Engineer: A binder for a helical surface that mixes oily side chains with charged and polar ones must bury the former without stranding the latter away from water. That is the problem with cell division protein ZapA from unclassified Candidatus Dependentiae.

The target sequence, possibly one domain of the protein, is: MISEKQILKVSIFGKDYSIATDENQEHILKAAKLLDDLLKVIANGSSTVDHKIVVLAALQMATDLVKQKNFNDILEVKVNELVKLIDDSLIVC

The starting nanobody is: QVQLVESGGGLVQAGGSLRLSCAASGFTYSIKAMAWYRQAPGKEREWVAAIGTSIGFAKYADSVKGRFTISRDNAKNTVYLQMNSLKPEDTAVYYCYVLDFGEYWGQGTQVTVSA

The two are predicted to dock like this:
């Protein structure tokens, strides 16, 4: 099934972008707002953002993604352990 | 729940120093940035300084550069603002700001610098 792409307009640090996407629009809007908020905080409200600031913001967000992936990996192990305990309990009696 | 607890404000004479603290708690997601803003009477809130939480960079408004230092205690999710060489123009309510997936503001702490 071919996903329909829609045009989503977002504003990031005072510039408008048109994004063709078949992703959940709510996710993209939330990501755009998060990036906008982060850039505004670290760029001191200037109307321009130099390359270094954009790279630092991207690195901050990429680091957070790595941390979240590691947490999810640990959580998956814990969930599998819990499922095994539940399965073992169903055999009793 | 999310809480921002600001402290360290007060009255100081020009040329003096103060250190503001903001302890952040109750956040479920990684904090991405912490910052200080200020608002003088009759003026709009203005950005003062910001610090990234993972990669540790710091940025300052031109009006405070060289006099103020922002820092963070990673273990306590606490941001500090060391304010040196204070001027009467620095008089304002200082607000802690924390960014995770949303924006969070403290209640503010008064800083008053007498001539």
């Amino acid at each position: 099934m071919i996903s329909e792409k829609q045009i989503l307009k977002v504003s990031i640090f005072g510039k408008d972008y048109s994004i063709a996407t078949d992703e959940n629009q709510e996710h993209i809007l939330k990501a755009a707002k998060l990036l906008d908020d982060l850039l505004k905080v670290i760029a001191n409200g200037s109307s321009t953002v130099d390359h270094k600031i954009v790279v630092l913001a991207a690195l901050q967000m990429a680091t957070d993604l790595v941390k979240q992936k590691n947490f999810n990996d640990i959580l998956e192990v814990k969930v599998n352990e819990l499922v095994k305990l539940i399965d073992d309990s169903l055999i009793v009696c | 729940q999310v809480q921002l607890v600001e402290s360290g404000g007060g009255l100081v004479q020009a040329g003096g120093s103060l250190r503001l603290s903001c302890a952040a708690s109750g956040f479920t997601y990684s904090i991405k940035a912490m910052a200080w803003y200020r608002q003088a009477p009759g003026k709009e809130r203005e950005w003062v300084a910001a610090i990234g939480t993972s990669i540790g960079f710091a940025k300052y408004a031109d009006s405070v550069k060289g006099r103020f230092t922002i820092s963070r205690d990673n273990a306590k999710n606490t941001v500090y603002l060391q304010m040196n060489s204070l001027k009467p123009e620095d008089t304002a309510v200082y607000y802690c700001y924390v960014l995770d997936f949303g924006e969070y503001w403290g209640q503010g702490t008064q800083v008053t610098v007498s001539a």

Analyst: Every structure and every verdict on binding here comes from computation, not from measurement.

Engineer: What does G52L, in the binder's CDR2, do?

Analyst: It ranks far higher than the start and becomes the running best. Glycine only grazes target Q60, whereas leucine lies against target L38, I42, L56 and Q60. Binder A50 also reaches I42, although binder T53 and S54 each lose a hydrogen bond. The likely explanation is that leucine fills a hydrophobic hollow that glycine leaves empty.

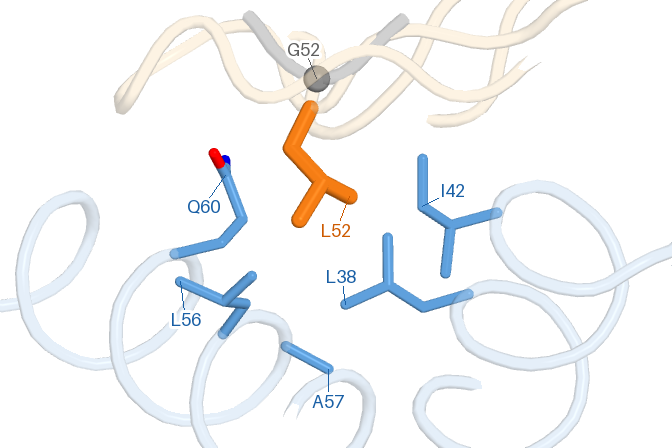
G52L, with the old residue in gray, the new in orange, and target L38, I42, L56 and Q60 in blue. Dashes in these pictures mark polar contacts in a single prediction; the text goes by what most predictions agree on, which may be fewer bonds.

Engineer: How does L99K in CDR3 fare?

Analyst: It ranks level with the running best, so leucine stays. Leucine contacts target D37 and L38. Lysine gives up L38, meets target K40 and forms a salt bridge with D37, but sits near the positive charge of target K33. Attraction may be offset by repulsion and lost hydrophobic contact.

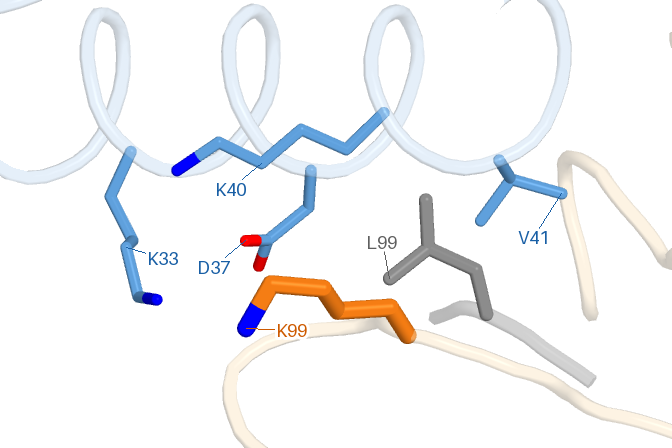
L99K near target K33, D37 and K40, with the old binder overlaid on the new pose.

Engineer: And its neighbour, with D100L?

Analyst: Predicted affinity is essentially unchanged, and the mutation is dropped. Aspartate skims target L34, and leucine only skims L34 and D37. A hydrophobic side chain probably earns little where it is hardly buried.

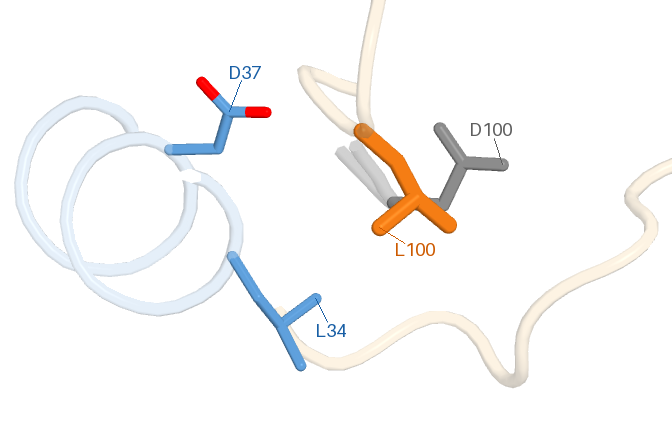
D100L beside target L34 and D37, with the old binder overlaid on the new pose.

Engineer: What about S54I in CDR2?

Analyst: It ties with the running best and is not kept. Isoleucine retains the backbone hydrogen bond to target Q60 and rests against Q60, T63 and D64, but cannot make serine's side-chain hydrogen bond to Q60. Broader contact seems to balance the lost polar one.

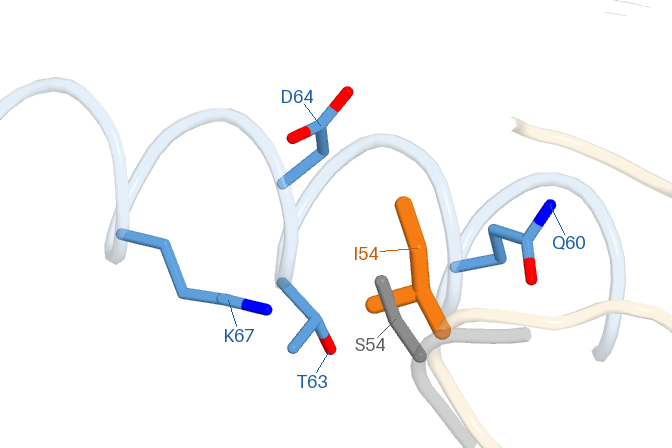
S54I with target Q60, T63, D64 and K67.

Engineer: What happens with T53V, in the same loop?

Analyst: The ranking holds steady, and threonine remains. Both side chains merely brush target Q60, so exchanging a hydroxyl for a methyl appears to matter little.

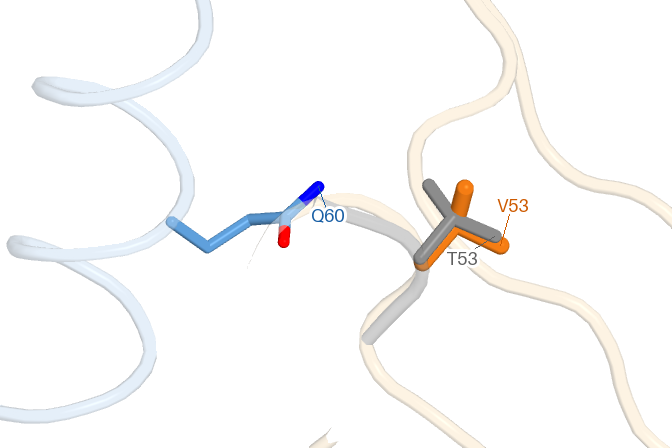
T53V beside target Q60.

Engineer: How does A35I in CDR1 compare?

Analyst: It underperforms by a wide margin in silico and is discarded. Alanine scarcely reaches target V41, while isoleucine presses against it. Meanwhile binder A50 loses target V41 and I42, and binder W47 loses target G45. The branched side chain may prop the surfaces apart, gaining its own contact at its neighbours' expense.

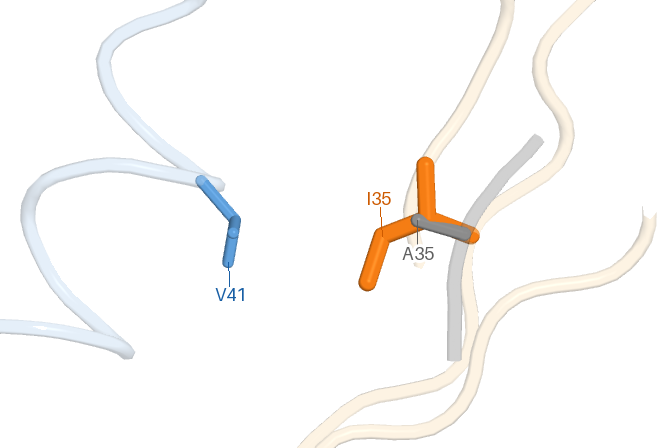
A35I beside target V41.

Engineer: What does K59W do in CDR2?

Analyst: It is expected to reduce affinity, so lysine stays. Lysine lies along target I42 and I53. Tryptophan contacts V41 and I42 and donates a hydrogen bond to the I42 backbone. However, binder W47 loses its bond to the V41 backbone, and binder A50 again loses V41 and I42, which suggests that the large ring crowds this patch.

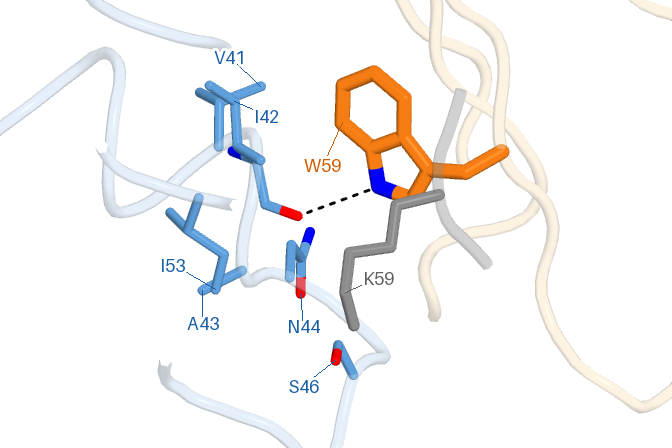
K59W among target V41, I42, N44 and I53.

Engineer: And S30I in CDR1?

Analyst: It ranks about the same and is set aside. Isoleucine settles against target D64, which serine hardly reaches, and binder S54 regains a hydrogen bond to target K67. An aliphatic group against a carboxylate presumably offers little.

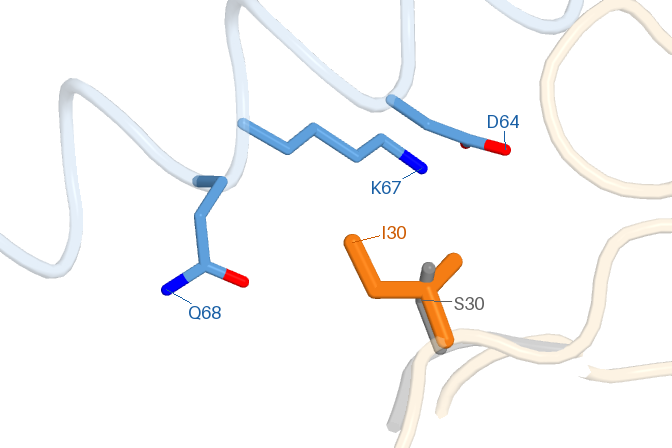
S30I near target D64, K67 and Q68.

Engineer: What is the result of L52A?

Analyst: It ranks lower, and leucine is retained. Alanine keeps target Q60 but falls short of L38, I42 and L56, and binder A50 and F57 both lose I42. This supports the idea that leucine fills a hollow and helps seat the residues around it.

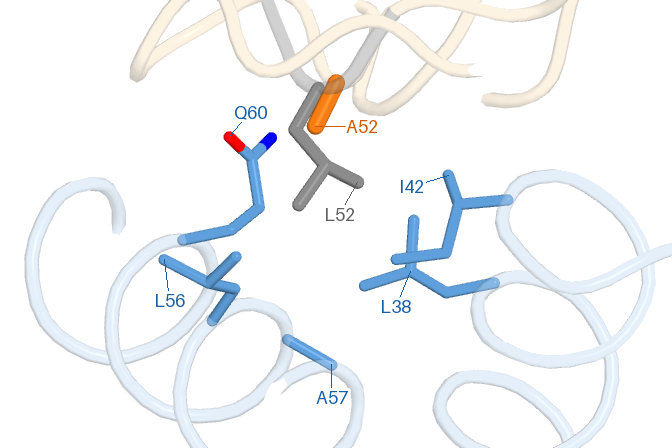
L52A with target L38, I42, L56 and Q60.

Engineer: This trial pairs S30Y in CDR1 with E103Q in CDR3. How does it do?

Analyst: The pair outperforms the running best in silico, and both mutations are carried forward with L52. Tyrosine reaches target K67, and the hydrogen bond from binder S54 to K67 returns. Glutamine keeps glutamate's contact with target D37 without placing like charges together. Either a ring against lysine or relief of repulsion could help; this trial cannot separate them.

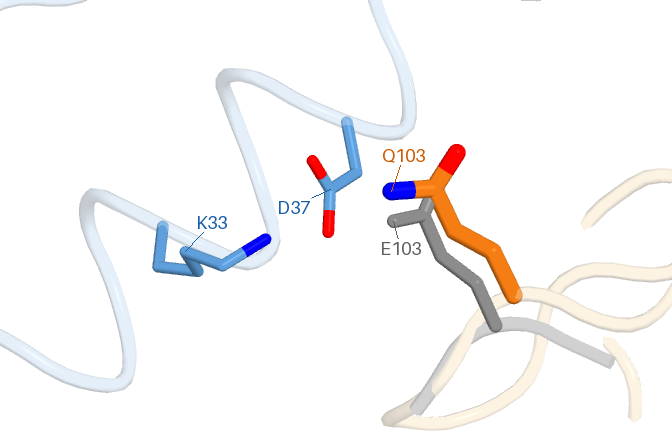
E103Q near target K33 and D37.

Engineer: On that design, what about K59F?

Analyst: No clear change in affinity is predicted, and lysine stays. Phenylalanine keeps target I42 and trades I53 for L56, while binder F57 loses I42 and I53. Contacts seem to be redistributed without gain, though this ring is tolerated where the larger tryptophan is not.

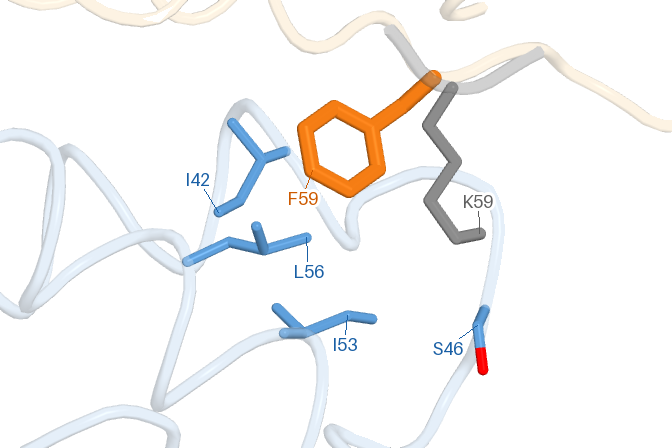
K59F among target I42, I53 and L56.

Engineer: What comes of K32V in CDR1 together with L99F in CDR3?

Analyst: They are expected to reduce affinity sharply, and neither is kept. Valine touches target L38 and Q60 and preserves the backbone bond to Q60, but lysine's salt bridge to target D64 and its contact with L34 disappear. Phenylalanine keeps leucine's contacts and adds L34. The lost salt bridge is a plausible cause, but neither mutation is tested alone.

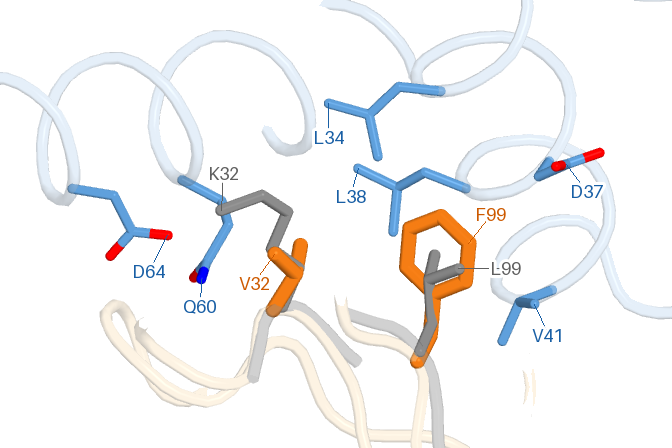
K32V and L99F with target L34, D37, L38, Q60 and D64.

Engineer: How does L52T fare?

Analyst: Threonine underperforms leucine in silico and is dropped. It reaches target I42 and Q60 but not L38 or L56, and binder A50, F57 and K59 all lose I42. It is probably too short, and perhaps too polar, for this hollow.

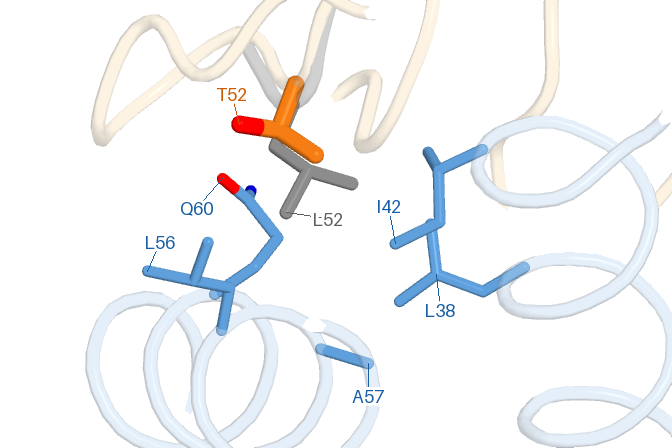
L52T with target L38, I42, L56 and Q60.

Engineer: And T53Y?

Analyst: It ranks alongside the running best, which stands. The position goes from a glancing contact with target Q60 to a backbone hydrogen bond, which does not involve the ring. As with valine, the side chain appears to contribute little.

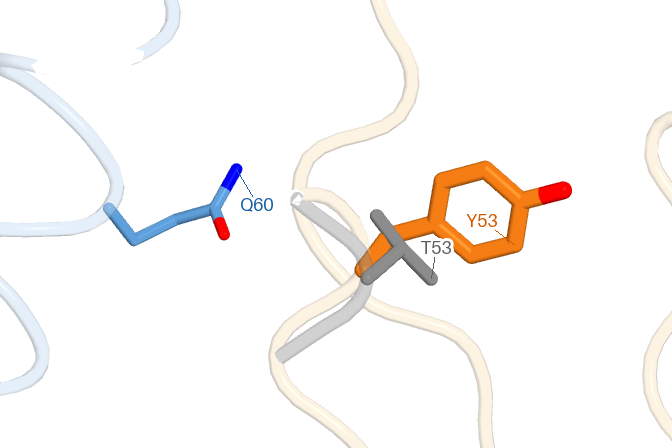
T53Y beside target Q60.

Engineer: What about Y30Q in CDR1 combined with F57L in CDR2?

Analyst: The combination ranks lower and is not adopted. Glutamine only grazes target K67, where tyrosine rests against it. Leucine holds target I42 and L56 but loses I53. Binder L52 also loses L56, and binder S54 loses hydrogen bonds to Q60 and K67. Removing either aromatic ring, or both, could be responsible.

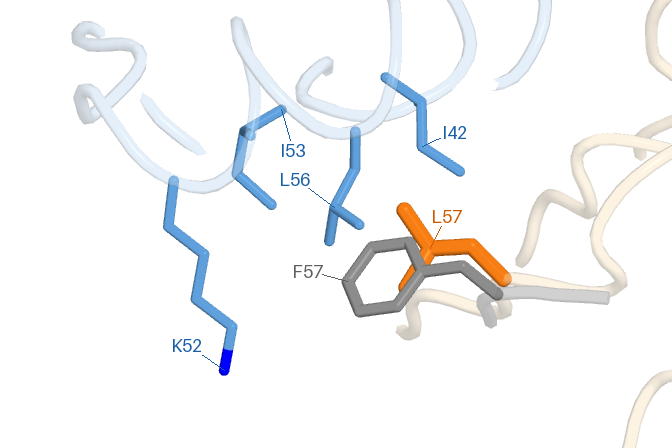
F57L among target I42, K52, I53 and L56.

Engineer: How do L52Q and S54L do together?

Analyst: They rank far lower, leaving the running best in place. Glutamine keeps target I42 and hydrogen-bonds to Q60, but leaves L38 and L56. Leucine at binder position 54 lies against target L59, Q60 and T63, without serine's side-chain bonds to Q60, D64 and K67. The pair seems to put polar and oily groups each in the other's place, though their shares of the loss are unknown.

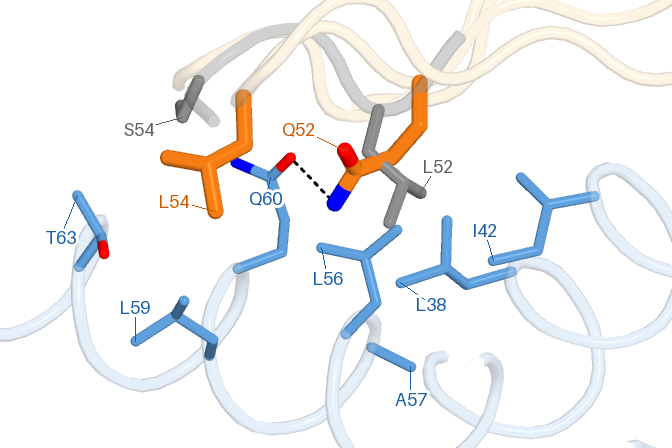
L52Q and S54L with target L38, I42, L56, L59, Q60 and T63.

Engineer: What does the reversal Q103E do?

Analyst: Predicted affinity stays about the same, and glutamine remains. Glutamate again brings negative charge near target D37, with no evident penalty. That points to S30Y as the likelier source of the earlier paired gain.

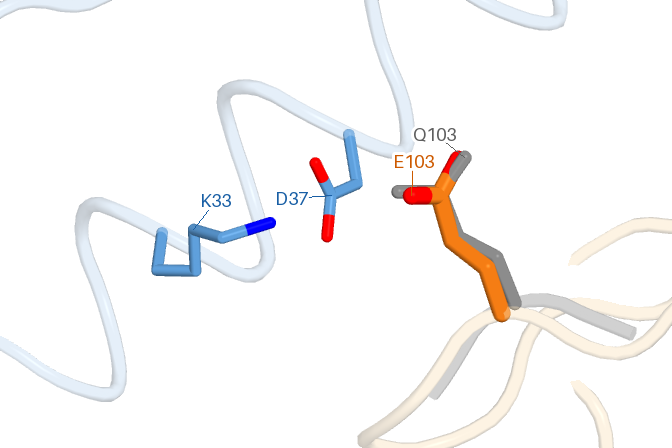
Q103E near target K33 and D37.

Engineer: And S54H in CDR2?

Analyst: It is expected to enhance affinity and becomes the running best. Histidine gives up serine's side-chain bonds to target Q60 and K67, but keeps one to D64 and the backbone bond to Q60. It also spreads across Q60, T63, D64 and K67, while binder K32 gains contact with target M61 and D64. Unlike isoleucine or leucine, histidine adds surface while still hydrogen-bonding through its side chain, which may explain its fit to this polar patch.

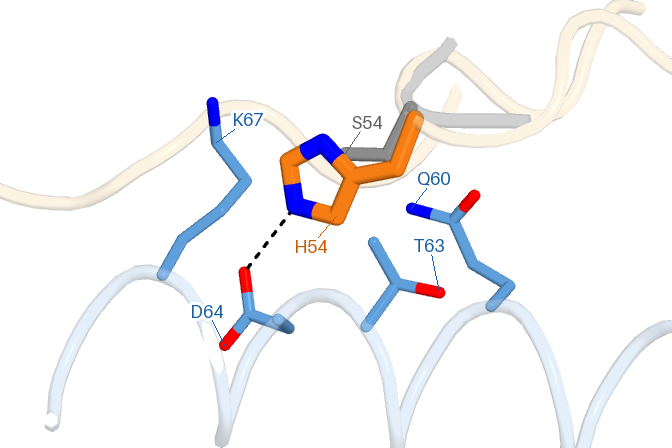
S54H with target Q60, T63, D64 and K67.

Engineer: Which design is best overall?

Analyst: The one carrying S30Y, G52L, S54H and E103Q. It ranks far higher than the start, and its interface is predicted with confidence.

Its sequence is: QVQLVESGGGLVQAGGSLRLSCAASGFTYYIKAMAWYRQAPGKEREWVAAILTHIGFAKYADSVKGRFTISRDNAKNTVYLQMNSLKPEDTAVYYCYVLDFGQYWGQGTQVTVSA

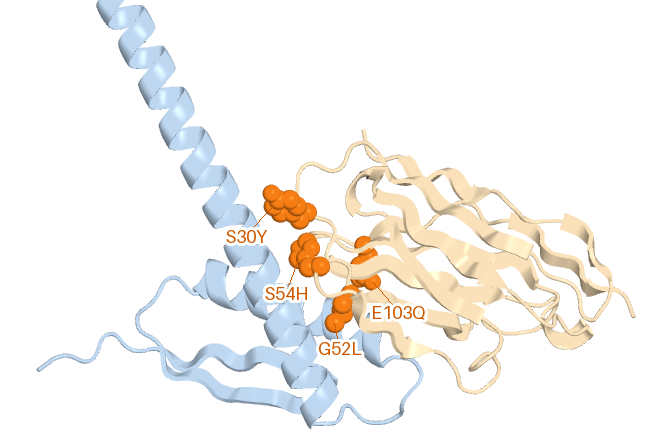
The whole final complex, with the target in pale blue, the binder in pale orange and the side chains that differ from the start as orange spheres.

Engineer: What does this target want from a binder?

Analyst: Most clearly, the predictions favor leucine at binder position 52, hydrophobic and long enough to span target L38, I42 and L56. Binder A50, I55, F57 and K59 extend that patch, W47 and Y97 hold target V41, and L99 and F101 cover target L34.

Along the target's polar stretch from Q60 to Q68, they favor side chains that combine surface with polarity: histidine at binder position 54, probably tyrosine at 30, and probably lysine at 32 to pair with target D64. Binder positions 53, 100 and 103 are indifferent to the single mutations tried.

They disfavor short or polar residues at binder position 52, and bulk that disturbs the fit around target V41 and I42, as isoleucine at binder position 35 and tryptophan at 59 appear to do. A new contact is best judged together with what its neighbours lose.